Designing a minibinder against UreE

The target is the urease accessory protein UreE from Oscillatoriales, or possibly one domain of it.

Target sequence: MLVFTQKLAPDLDRIPDWTIALTAEQRTKTRQHIDIPGADRMTLCLDRGVNISEGDRLISETGDKVVAIVAQPEPVITVTAQTNLDLIRAAYHLGNRHVPLEITSQYLRLEPDGVLADLLIKLGCHVTQEIAPFYPDRGAYHGHDH

Starting binder: GFNPKRWVAEAIAELGVIVTKDEEKELRRRAERVARANAGASDEELERLVSEETERTIREMLAARQ

Predicted structure:
Amino acid sequence: MLVFTQKLAPDLDRIPDWTIALTAEQRTKTRQHIDIPGADRMTLCLDRGVNISEGDRLISETGDKVVAIVAQPEPVITVTAQTNLDLIRAAYHLGNRHVPLEITSQYLRLEPDGVLADLLIKLGCHVTQEIAPFYPDRGAYHGHDH
Amino acid sequence: GFNPKRWVAEAIAELGVIVTKDEEKELRRRAERVARANAGASDEELERLVSEETERTIREMLAARQ
């Protein structure tokens, strides 16, 4: 009954019919079922290659229902460095290993991994384990790695 | 900028819950009430107060579902 087929731009002024917290891994699944309180199961059925990003909204095939997607905070490693060049080099080494990365001008984020944490420290980076929203980049590698 | 709707969404994400339309309406209503009651506060203090009220209200709503 509740099938969501199309992505909409964020719209904080419209109250969605549901707001759902999903992890980065869950947001990669364009076809999935979600149980919702007090209603039928929700089905996501998006076109292949559609990314669900922070604040995205999905509209039902009937056009009358909207679900808002928010990023559920999850365990991550946050990486910083004293120089932008060190951060860029870290991203290069992690990309060579096909690591899903959130890349910003101030930090990188990735799933917790002790071996990668040790590598990053050896590269001169600062590594912090924390619970935070995670938005890995969708590059060519995402289609091959997951 | 101050936007209680954004802070409501962030609290929902932080608690990892699914929230219905009626519940979100109430969350937004309470967030706006807190903001009005504290109109002289800094943006940082308003964010803290709104986030605390929103989290408290979500926990009440979850308890009421049982």

All structures and outcomes here are computed, and none comes from a laboratory measurement.

1. What does I12S do in the binder's first helix, where Ile12 rests against the target's Thr19? The variant is predicted to bind much more weakly than the starting design, which remains the incumbent. No reliable binding arrangement emerges. Small, polar serine probably cannot replace the nonpolar cover that isoleucine gives the target's strand.

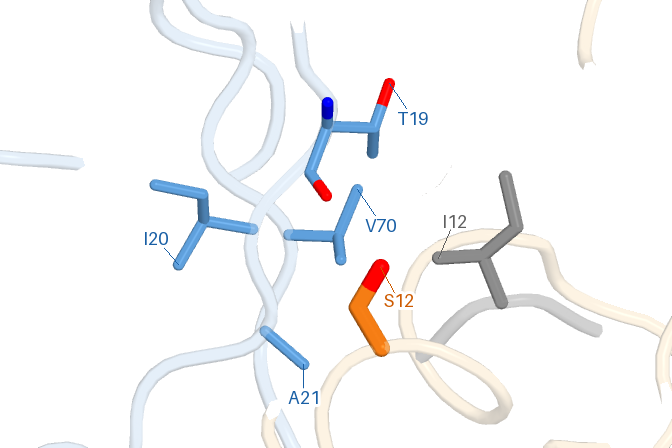
I12S, laid onto the earlier pose near the target's Thr19 and Val70, with the old side chain gray, the new one orange and target residues blue. In every panel, a dashed line is a polar contact in that particular model; the text goes by what most predictions agree on, which may be fewer bonds.

2. How does N3H fare at a binder loop position that only grazes the target's Leu12? Computed binding is essentially unchanged, and the incumbent stays. His3 makes no lasting contact, which suggests that this position contributes little.

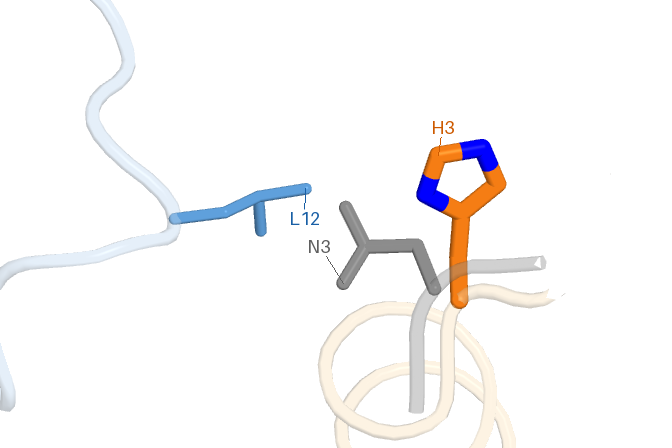
N3H beside the target's Leu12.

3. What follows from R28I in the binder's second helix? Arg28 hydrogen-bonds to the backbone of the target's Leu12 and lies against Ile15, with the like-charged target Arg57 nearby. The swap is expected to hurt and is dropped. Its placement is uncertain, but losing arginine's reach and hydrogen bond may outweigh any relief from repulsion.

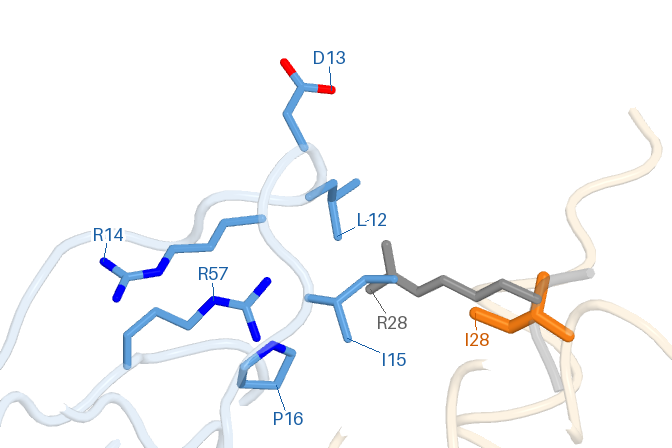
R28I with the target's Leu12, Ile15 and Arg57.

4. What about E24I, in the same helix? Glu24 touches the target's Ile15 and Pro16 and hydrogen-bonds to Thr19. Computed binding goes down, so the incumbent holds. The variant has no dependable pose. Isoleucine branches right beside the backbone, a shape that may suit this helical site poorly.

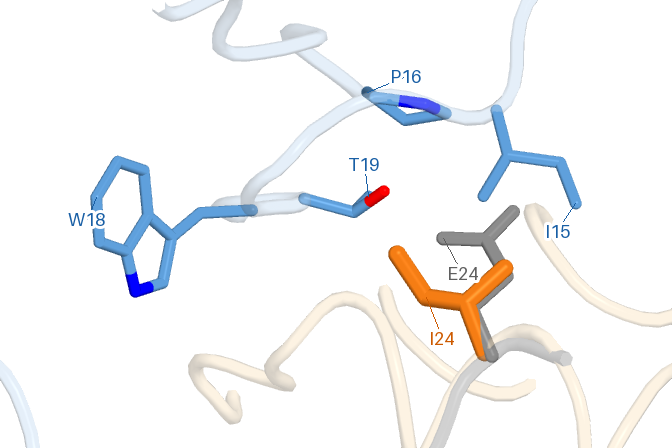
E24I near the target's Ile15, Pro16 and Thr19.

5. How does K25Q affect the spot where the binder's Lys25 leans on the target's Ile15? Predicted binding holds about level, and the swap is not kept. Gln25 touches Ile15 too, so the contact seems to rely on the side chain's carbon stem more than its charge.

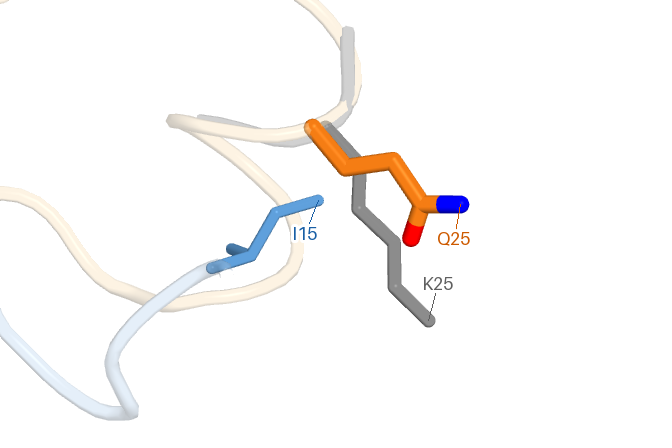
K25Q next to the target's Ile15.

6. What happens with N3R+A9M+A13V? The binder's Asn3 brushes the target's Leu12, while in the first helix Ala9 skims target Val70 and Ala13 sits against it. This step is expected to hurt badly and is discarded. No convincing pose is found. Crowding near Val70 is possible, but no single swap can be blamed.

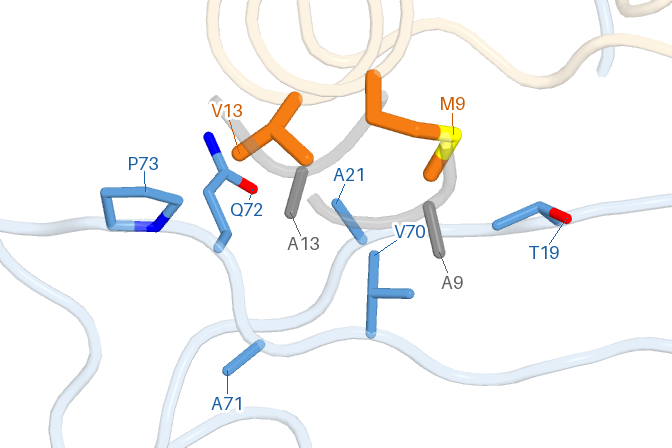
A13V and A9M near the target's Thr19 and Val70.

7. What does V19L do to the binder's strand, where Val19 forms a backbone hydrogen bond with the target's Thr19? The variant is predicted to bind more weakly and is set aside, with its position on the target unresolved. Leucine offers the same backbone groups, so the cost may lie in giving up valine's compact shape and preference for strands.

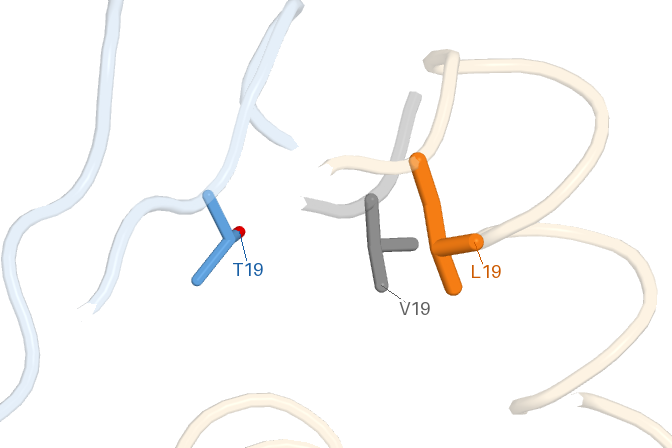
V19L opposite the target's Thr19.

8. How does the second helix respond to K21I+K25L+R28W? All three original residues touch the target's Ile15. Lys21 also meets target Pro16 and pairs backbones with Asp17, and Arg28 bonds to the Leu12 backbone. Computed binding falls sharply, leaving the incumbent in place. Without a trustworthy pose, we can only suspect that three hydrophobic replacements together mismatch this partly polar loop.

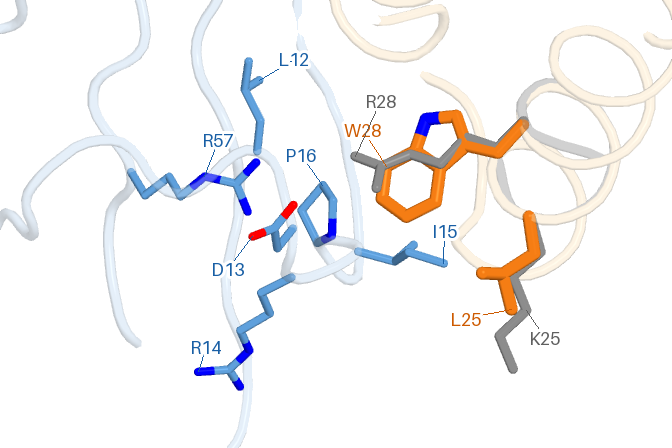
R28W and K25L, laid onto the earlier pose near the target's Leu12, Ile15 and Arg57.

9. What comes of V17W in the loop before the binder's strand? Val17 lightly touches the target's Thr19, Ile20 and Ala21. Far weaker binding is predicted, and the swap is rejected. The variant has no settled placement, perhaps because the large indole ring obstructs the meeting of the strands.

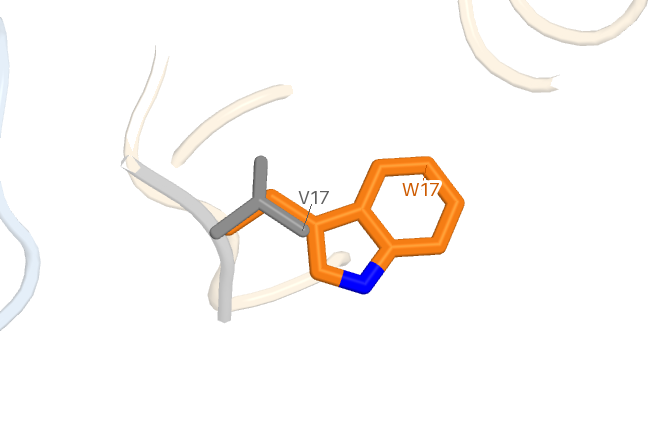
V17W, with no target residue close enough to be drawn.

10. How does V19F fare where the binder's Val19 pairs with the target's Thr19? It is expected to hurt greatly, so valine stays. Again no clear pose emerges. Phenylalanine does worse than leucine, consistent with limited room beside the paired backbones.

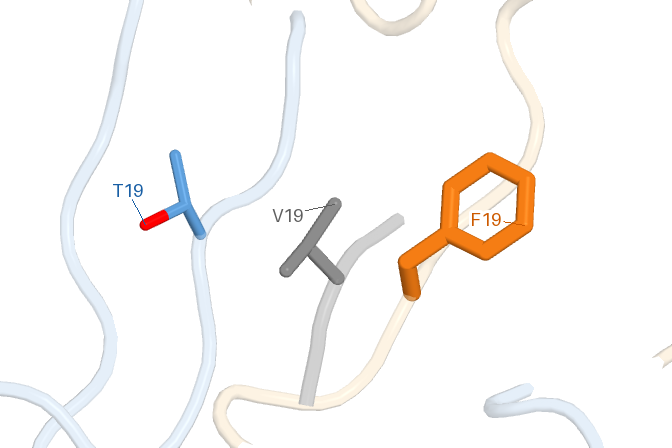
V19F opposite the target's Thr19.

11. What changes with K21R? The binder's Lys21 lies along the target's Ile15, Pro16 and Asp17, sharing a backbone hydrogen bond with the last. The variant is predicted to bind more tightly and becomes the incumbent. Arg21 keeps those contacts and adds a salt bridge to Asp17 and a hydrogen bond to the Ile15 backbone, probably because its broad charged tip can serve several acceptors. Elsewhere, binder Val17 gains a backbone bond with target Ala21, and binder Arg28 is no longer close to target Arg57.

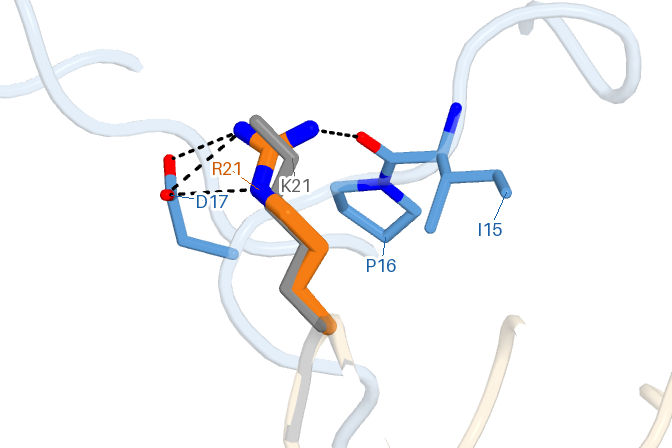
K21R with the target's Ile15, Pro16 and Asp17.

12. What does E24L do where the binder's Glu24 touches the target's Ile15 and Pro16 and bonds to Thr19? Computed binding goes up markedly, making this the new incumbent. Leu24 retains only the Pro16 contact, so the hydrogen bond appears dispensable. Leucine may offer the proline ring a nonpolar partner without burying a charge. It also suits helices better than isoleucine, although that swap was tested before Arg21 was present.

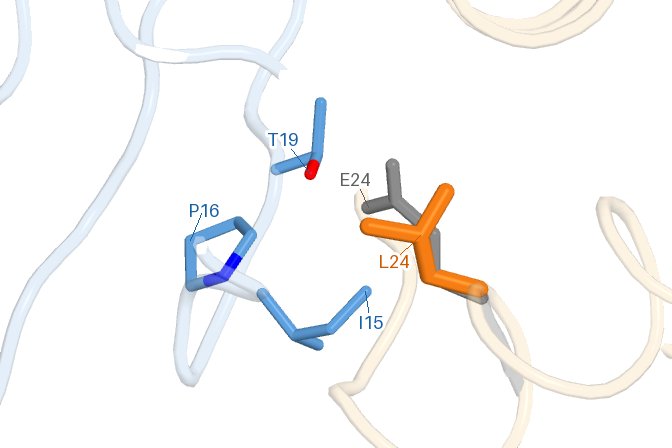
E24L near the target's Ile15, Pro16 and Thr19.

13. What is the effect of P4V+W7Q+E14Q in the binder's first helix? Pro4 and Trp7 have no persistent target contact, and Glu14 just reaches the target's Pro73. Tighter binding is predicted, and all three swaps join the incumbent. Val4 and Gln7 stay off the target, and Gln14 still grazes Pro73. The contacts do not explain the gain, nor can one swap take the credit.

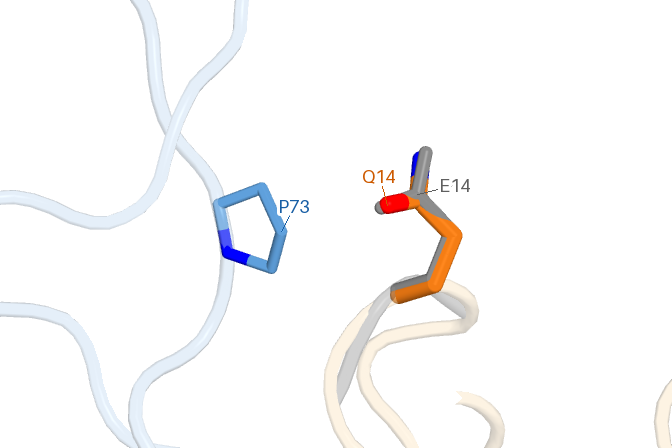
E14Q beside the target's Pro73.

14. Where does R6K+I18M+R21Q lead? In the binder, first-helix Arg6 brushes the target's Leu12, and strand residue Ile18 nestles against target Ile20 and Pro37. Arg21 covers target Ile15 through Asp17, with a backbone bond to Asp17. Computed binding drops steeply, and the incumbent stands. No reliable pose is obtained. Disturbing two contact patches at once is a plausible cause, but the effects cannot be separated.

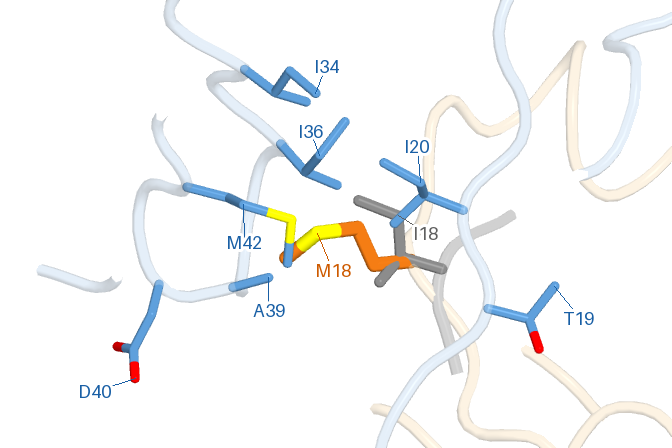
I18M near the target's Ile20, Ile34 and Ile36.

15. What does R6L do alone, given that the binder's Arg6 only skims the target's Leu12? The variant is predicted to bind far more weakly and is dropped. Leu6 makes no stable target contact. So small a contact change does not account for the loss, and arginine may instead support the binder's fold or charge balance.

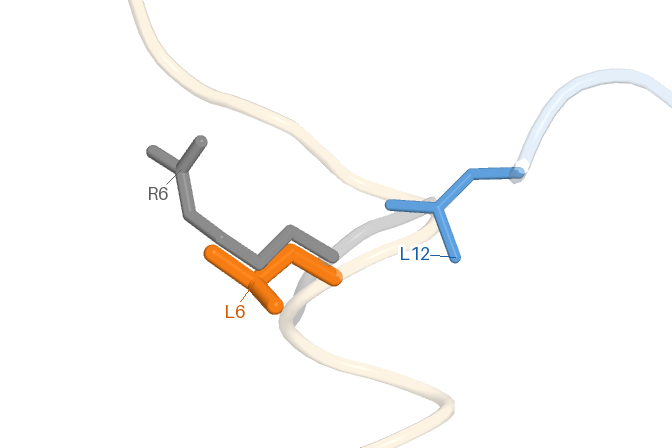
R6L near the target's Leu12.

16. How does K5H+V19A+R28T turn out? The binder's first-helix Lys5 touches the target's Leu12 and forms a salt bridge with Asp13. Val19 touches and pairs with target Thr19, while Arg28 holds the target's Leu12 backbone and Ile15. The step is expected to hurt severely and is not kept. His5 and Thr28 lose steady contact, Ala19 keeps only its backbone bond, and Arg21 slips off Ile15 and Pro16. New contacts from binder Thr20 to target Trp18 and binder Leu24 to target Thr19 apparently cannot offset the combined loss of grip on the loop.

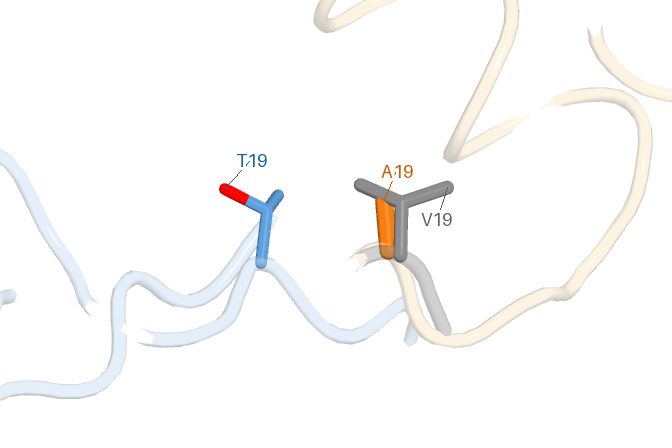
V19A opposite the target's Thr19.

17. What does A9L do where the binder's Ala9 skims the target's Val70? Computed binding hardly moves, so the incumbent remains. Leu9 reaches target Leu12 and Val70, and binder Ile18 gains target Trp18, but binder Val19 loses its side-chain contact with Thr19. The gains and the loss may simply cancel.

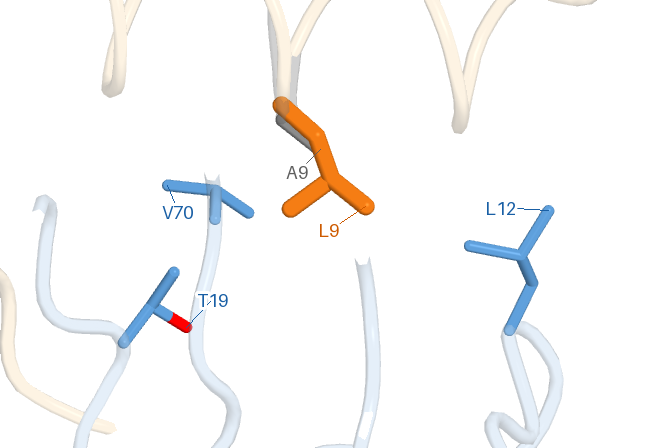
A9L among the target's Leu12, Thr19 and Val70.

The best design is the incumbent from step 13, carrying P4V+W7Q+E14Q+K21R+E24L. It is predicted to bind much more tightly than the start, with a confidently modelled interface.

Final binder: GFNVKRQVAEAIAQLGVIVTRDELKELRRRAERVARANAGASDEELERLVSEETERTIREMLAARQ

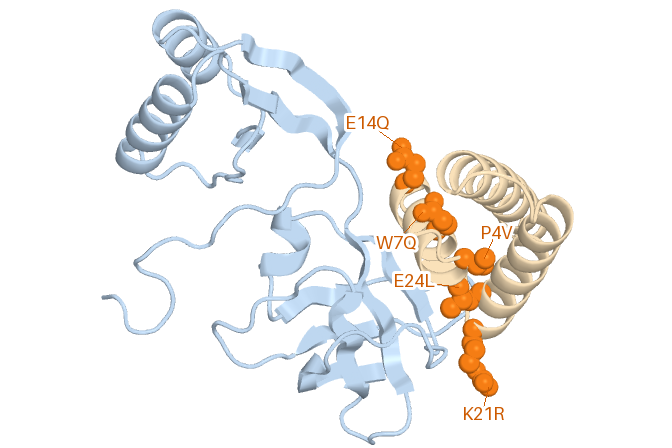
The final complex, with the target pale blue, the binder pale orange and side chains that differ from the start as orange spheres.

Against this target, the predictions favor backbone pairing from binder Val17, Val19 and Arg21 to target Ala21, Thr19 and Asp17, respectively. Compact valines suit positions 17 and 19. Nonpolar contacts surround the pairing, with binder Ile12 on target Thr19, Ala13 on Val70, and Ile18 on Ile20 and Pro37, which binder Arg65 also touches.

Along the target's loop from Leu12 to Asp17, the predictions favor leucine at binder position 24 against Pro16, and long, positively charged side chains nearby. Arginine is preferred at 21, although its salt bridge does not persist in the final model, and at 28, where it reaches the Leu12 backbone. Binder Lys5 pairs with target Asp13, though it was never changed alone, and position 25 accepts lysine or glutamine.

The predictions discourage larger residues at binder position 19, tryptophan at 17, serine at 12, isoleucine at 24 or 28, and leucine in place of Arg6, however lightly that arginine touches the target.